Substitutions in a minibinder against a DUF551 domain-containing protein

Target sequence, from the DUF551 domain-containing protein: MIDEKKITEASDAYIGYPKEVDEGVETSMRRDAFRAGVEWFKQALWHDASEEPQVAKQILVQWLNEGEVDYEVDWVYPGVDWCIYVKNNNIIKWCYIDNLH

Starting minibinder, 94 residues: GRPPRRLGRITIESPDGREYVLTLYLYADDGGEIEEVELEIEDEETGEVLEVITDPEEIKEILEEIEERFPSPEVKEELESAKKFLEYAIEQLQ

Computed backbone of the complex, before any changes:
């Protein structure tokens, strides 16, 4: 899981130096743009359950466990119909674990 | 541990109107290795587990018999996916 500390470290590396109390408006806007890109990526990372993952790829699924979102590591096994698998396991979203480096 | 996955779930109705729910479960570890498959047969009305079958070849035979005796499009679709997986699981568990 990417936490706030790592996001700050990446932003500082992109800008070239850590946040300053009275840094200029342009630098502040660049930090805001970096974080907006991070938020866009977090939203784009998750595939809707209607999208079929590649076979033999390790995935992380979001599924509804008695009405609450829960997370589990999963695999797409040969022969399994994804739509049936999604229905039977209440899967709502997924992502490839390889994309989480 | 990791919760089991449902590979197929069907409801069948006997001629006297009693309904049974058949659920095929997959138990796998975090690396995706198959540890066990299990067919559970329940009374639909009470939820009572009537039978549990853990031999993949026996499960396959039961599903083939169910498909012959209850030939609906929904049963066929669900069991086709389950049977394809069972063929894979049998190879992995050998």
């Amino acid at each position: 899981m990417i936490d706030e500390k790592k996001i700050t470290e990446a932003s500082d590396a992109y800008i070239g130096y850590p946040k300053e109390v009275d840094e200029g408006v342009e630098t502040s806007m660049r930090r805001d743009a970096f974080r907006a890109g991070v938020e866009w990526f977090k939203q784009a990372l998750w595939h809707d359950a209607s999208e079929e993952p590649q076979v033999a790829k390790q995935i992380l699924v979001q599924w509804l466990n008695e009405g609450e979102v829960d997370y589990e590591v999963d695999w797409v096994y040969p022969g399994v119909d994804w739509c049936i698998y999604v229905k039977n396991n209440n899967i709502i979203k997924w992502c490839y674990i390889d994309n989480l480096h | 541990g990791r919760p089991p996955r449902r590979l197929g779930r069907i409801t069948i109705e006997s001629p006297d109107g009693r309904e049974y729910v058949l659920t095929l479960y997959l138990y796998a570890d975090d690396g995706g290795e198959i540890e066990e498959v299990e067919l559970e047969i329940e009374d639909e009305e009470t939820g009572e587990v009537l039978e549990v079958i853990t031999d993949p070849e026996e499960i396959k035979e039961i599903l083939e018999e169910i498909e012959e005796r209850f030939p609906s499009p929904e049963v066929k679709e669900e069991l086709e996916s389950a049977k394809k997986f069972l063929e894979y699981a049998i190879e992995q568990l050998q």

The target site includes a strand bearing acidic E72 and D74, a loop running from W75 through Y77 to D81, and a helical stretch with Y85, K87, N88 and N89. The binder meets it with its first two strands, nearby loops and its second helix.

All structures and binding outcomes here come from computation, not measurement. Each variant is built on and compared with the baseline, the best design so far.

Q: Would R2P+R6K+S81A be a step backward for this binder?

A: Yes, predicted binding worsens, so the starting design remains the baseline. Proline at binder loop position 2 gives up arginine's salt bridge to target D74 and hydrogen bond to the V73 backbone. In helix 2, alanine loses serine's hydrogen bond to the target D81 backbone. Binder K6 keeps the old contacts, so the lost polar bonds are the likelier cause, though no substitution is isolated.

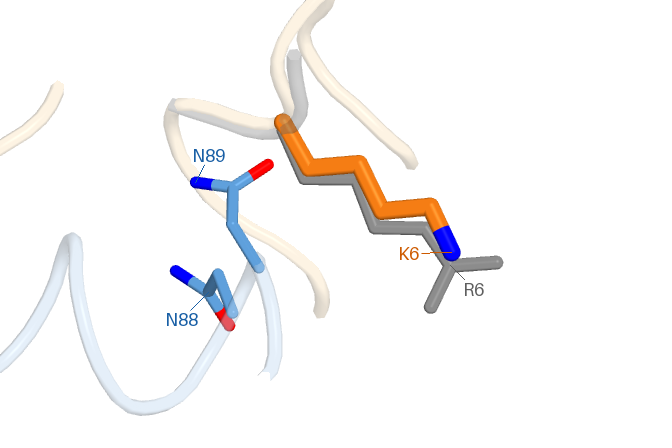
Binder R6K, with the old side chain in gray, the new one in orange, and target N88 and N89 in blue. Only one of the repeated predictions is pictured each time, with dashes for its possible hydrogen bonds; the text follows the consensus of the predictions, so the two can differ.

Q: How does the D30E variant bind compared with the baseline?

A: It is predicted to bind about equally well and is not kept. Either acid in this binder loop only grazes target Q58 and W75.

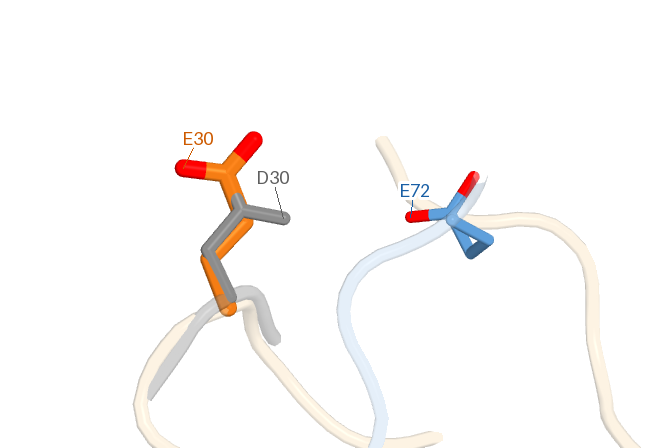
Binder D30E with target E72.

Q: Does K84N improve complementarity with the target?

A: Yes, predicted binding improves, and this becomes the baseline. Lysine and asparagine at this position in binder helix 2 both rest against target G79, so the contacts do not explain the gain.

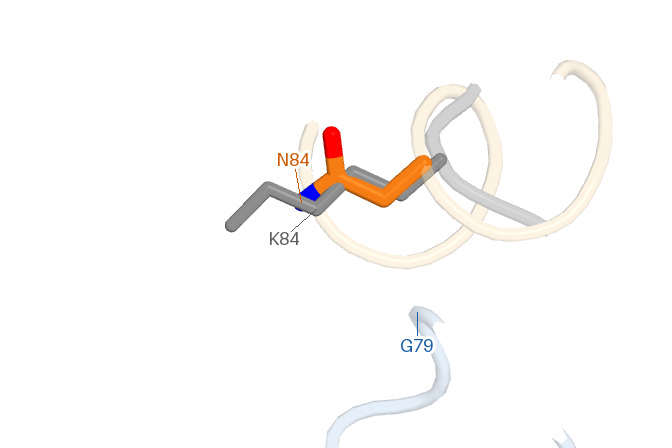
Binder K84N with target G79.

Q: How does L7I look for binding?

A: Promising: computed binding improves, and I7 is carried forward. Both side chains pack from binder strand 1 against target Y85. Isoleucine branches closer to the backbone, which generally suits strands and may seat it better against the ring.

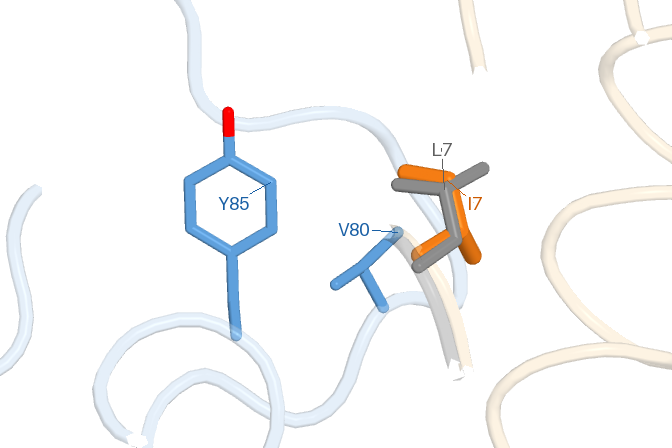
Binder L7I with target V80 and Y85.

Q: Would I34F set the binder back?

A: Yes, predicted binding worsens, and I34 stays. Isoleucine in this binder loop packs against target Y77, whereas phenylalanine hardly meets it, perhaps because the larger ring fits poorly. Binder R2 also loses a salt bridge to target E72, although binder R2 and P3 gain some packing.

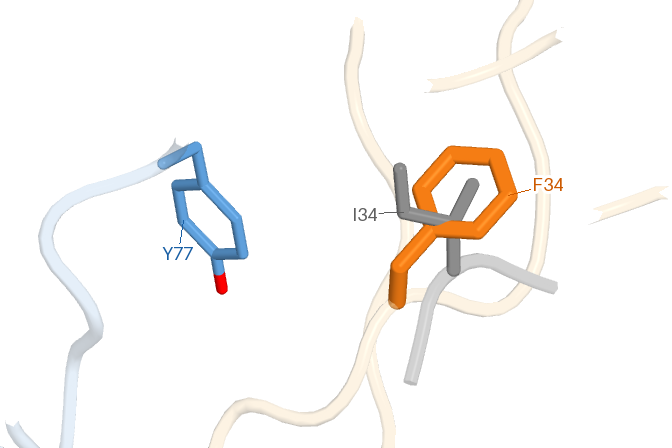
Binder I34F with target Y77.

Q: How does N84K compare with the baseline?

A: Modelled binding is about the same, so binder N84 stays. Contact with target G79 persists. With I7 now present, restoring lysine does not clearly undo the earlier gain, which leaves asparagine's advantage uncertain.

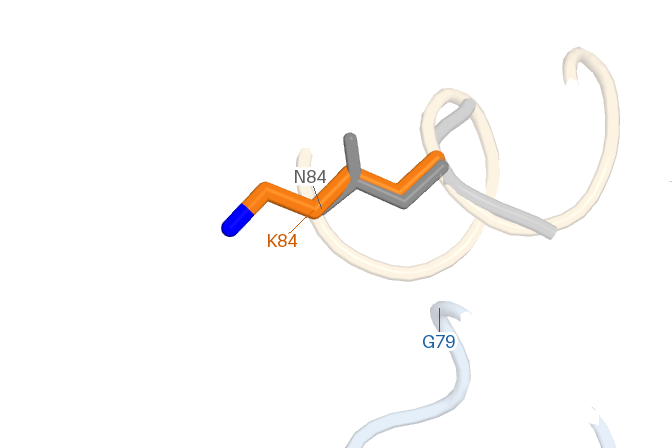
Binder N84K with target G79.

Q: Does R6N improve the fit at the interface?

A: No, predicted binding is essentially unchanged, and R6 stays. Both residues in binder strand 1 lie against target N88 and form a backbone hydrogen bond to N89. Asparagine adds a hydrogen bond to the target N88 backbone without evident benefit.

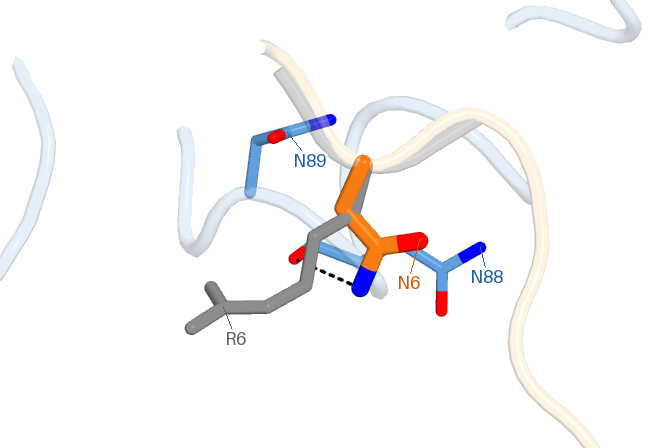
Binder R6N with target N88 and N89.

Q: How does I7Y+G8H+Y88I look for binding?

A: Very poor: predicted binding deteriorates sharply, and the variant is dropped. In the baseline, binder I7 packs against target Y85, binder G8 skims target N88, and binder Y88 in helix 2 covers target Y77 and P78. The variant cannot be placed reliably on the target, so crowding by the larger strand residues is only a guess.

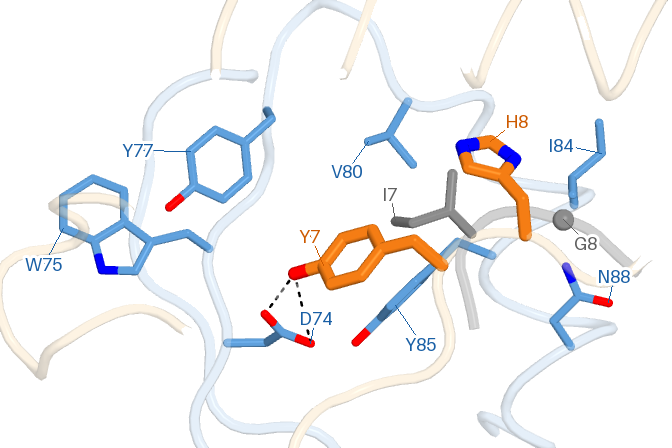
Binder I7Y+G8H with target residues including Y77, Y85 and N88.

Q: Would R5I+L26I+D30L be a step backward?

A: Yes, a large one in the prediction, and the baseline holds. Binder R5 in strand 1 normally forms a salt bridge to target D74 and a hydrogen bond to Y85. Binder L26 in strand 2 meets target Y77, while binder D30 brushes target W75. No dependable complex emerges for the variant. Isoleucine cannot supply arginine's polar bonds, but the other substitutions may also contribute.

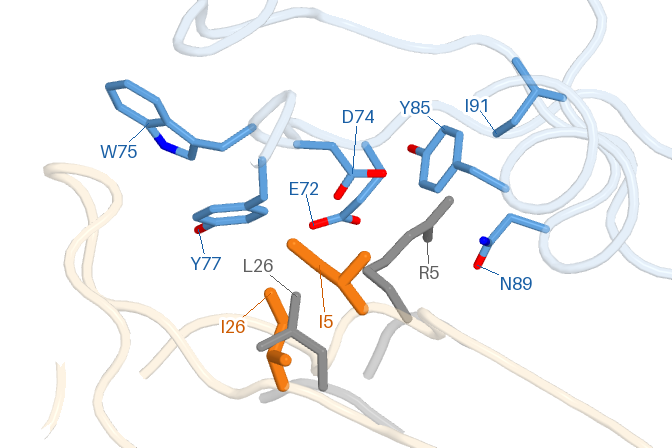
Binder R5I+L26I with target residues including D74, Y77 and Y85.

Q: How does the Y88W variant bind relative to the baseline?

A: It is expected to bind much as the baseline does and is not adopted. Tryptophan keeps tyrosine's packing against target Y77 and P78, while binder I34 loses its packing with Y77. Either aromatic ring seems acceptable here.

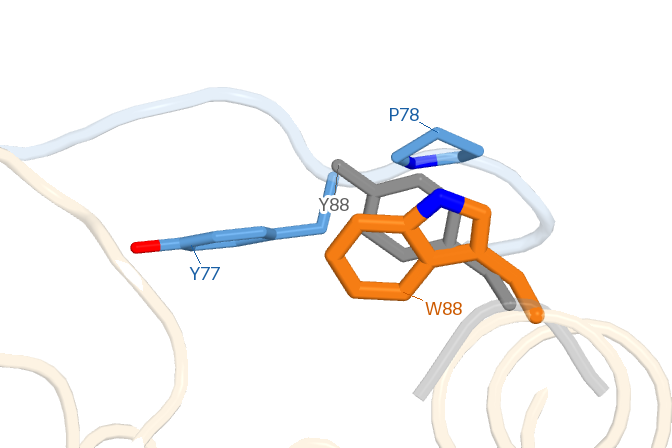
Binder Y88W with target Y77 and P78.

Q: Does R5M improve complementarity at the interface?

A: No, predicted binding becomes far worse, and R5 stays. Methionine touches target D74, Y77 and Y85, but the salt bridge to D74, hydrogen bond to Y85 and packing against N89 disappear. Binder I7 also loses its hold on target Y85. This single substitution suggests that the position needs arginine's charged, hydrogen-bonding tip as well as a long chain.

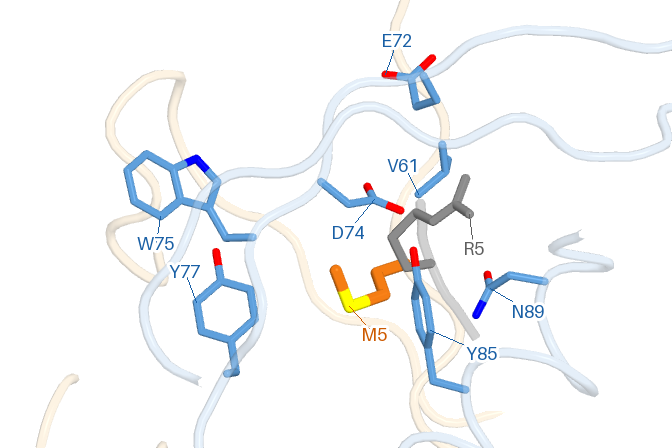
Binder R5M with target residues including D74, Y77, Y85 and N89.

Q: What is the binding outlook for S81L?

A: Poor: computed binding falls steeply, so S81 stays. Leucine trades serine's hydrogen bond to the target D81 backbone for simple packing. Binder E78 also loses its bonds to target K87 and N88, and binder N84 its packing with target G79. The added bulk plausibly shifts helix 2 out of position.

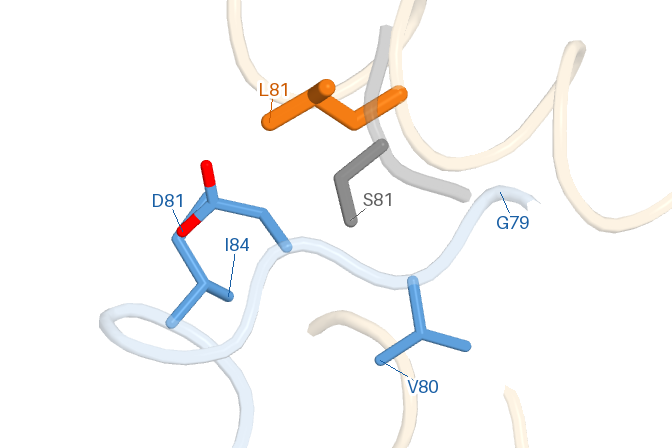
Binder S81L with target G79, V80, D81 and I84.

Q: Would R6K+G8A+A28R be a step backward for this binder?

A: No, it is a predicted step forward, and all three substitutions enter the baseline. Binder A28 in strand 2 scarcely reaches target Y77, whereas arginine lies against that ring and forms a salt bridge to target D74. Binder K6 and A8 keep their predecessors' contacts, and binder P3 and R5 gain packing with target W63. R28 is a plausible source of the gain, but it is not tested alone.

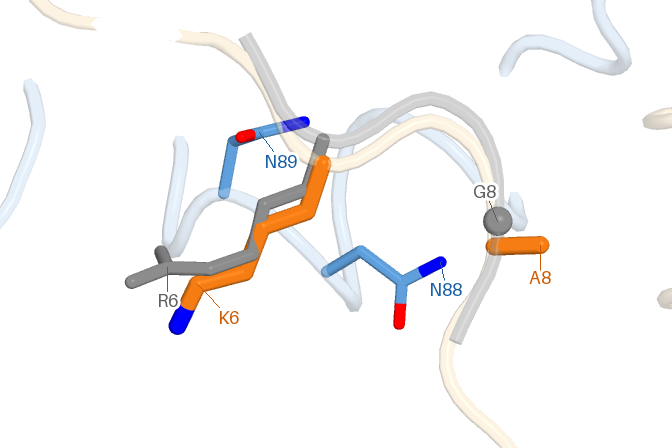
Binder R6K+G8A with target N88 and N89.

Q: How does L26F+G31A+E78K bind compared with the baseline?

A: It is predicted to bind far more weakly and is discarded. Lysine at binder position 78 loses glutamate's salt bridge to target K87 and hydrogen bond to N88, and may repel K87. Binder F26 reaches target Y85 as well as Y77, while loop residue A31, like glycine, only brushes target W75. Binder I7 and R28 gain contacts too. The charge reversal may outweigh these additions, although the effects cannot be separated.

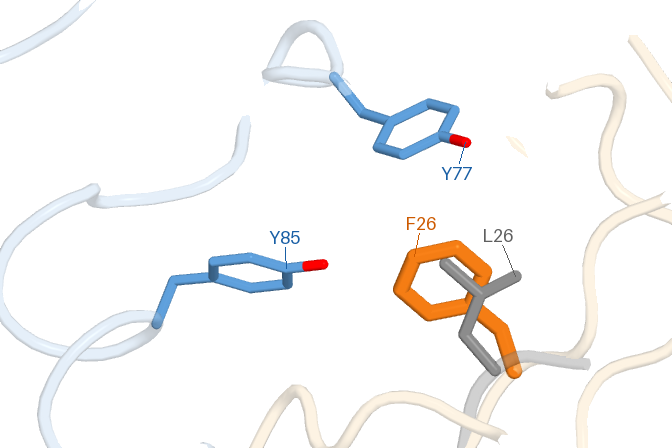
Binder L26F with target Y77 and Y85.

Q: Does K6Q make the interface more complementary?

A: No, modelled binding worsens, and K6 stays. Glutamine preserves the contacts with target N88 and N89, but binder R5 loses its packing against target W63. Since neutral asparagine is tolerated here in an earlier baseline, an indirect effect seems likelier than a strict need for charge.

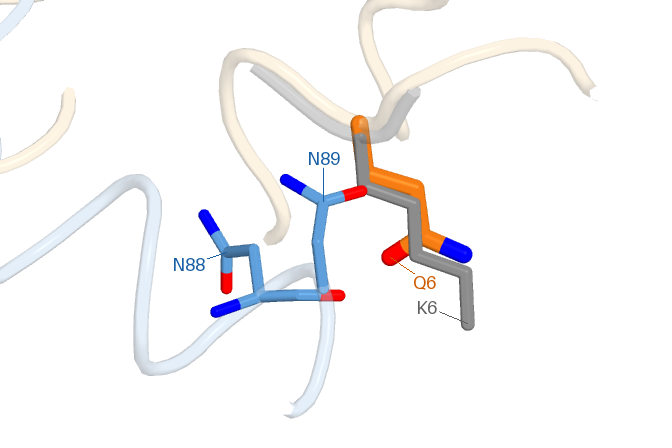
Binder K6Q with target N88 and N89.

Q: How does R2W+R5I+K6A look for binding?

A: Very poor: predicted binding deteriorates greatly, and the baseline stands. The substitutions remove the side chains that pair binder R2 with target E72 and binder R5 with target D74, and shorten binder K6 beside target N88. The new binding arrangement is too uncertain to read, but losing positive charge near the acidic strand is a reasonable explanation.

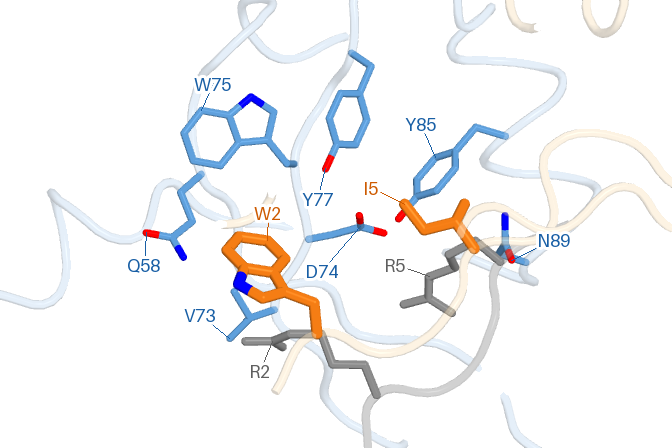
Binder R2W+R5I with target residues including D74, W75 and Y85.

The best design carries R6K+L7I+G8A+A28R+K84N. Its interface is modelled with confidence, and it is predicted to bind far better than the start.

Final sequence: GRPPRKIARITIESPDGREYVLTLYLYRDDGGEIEEVELEIEDEETGEVLEVITDPEEIKEILEEIEERFPSPEVKEELESAKNFLEYAIEQLQ

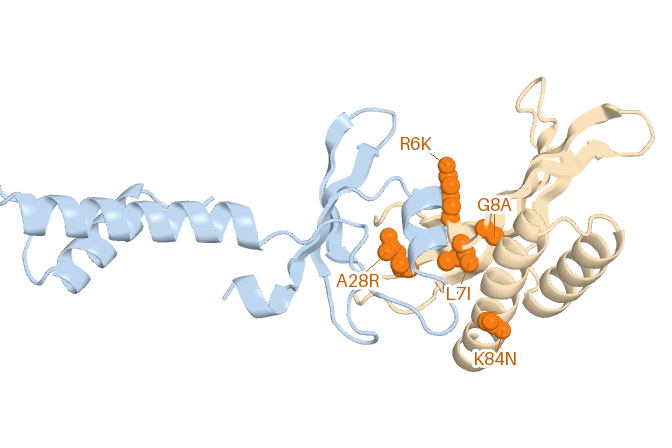
The whole final complex, with the target in pale blue, the binder in pale orange, and side chains that differ from the start as orange spheres.

The predictions favor positive charge facing the target's acidic strand. The clearest case is binder R5 against target D74, joined there by binder R28, while binder R2 pairs with target E72. They also favor hydrophobic packing around the target's tyrosines: binder I7 against target Y85, and binder L26, I34 and F85 against target Y77. Tyrosine or tryptophan at binder position 88 covers target P78.

In helix 2, the favored design keeps small, hydrogen-bonding S81 at the target D81 backbone and acidic E78 beside target K87 and N88. Binder position 6 makes its backbone hydrogen bond to target N89 with several side chains, though lysine fares better than glutamine. The predictions argue against a hydrophobic replacement for binder R5, extra bulk at positions 34 or 81 and, less certainly, positive charge at 78 or large rings at 7 and 8.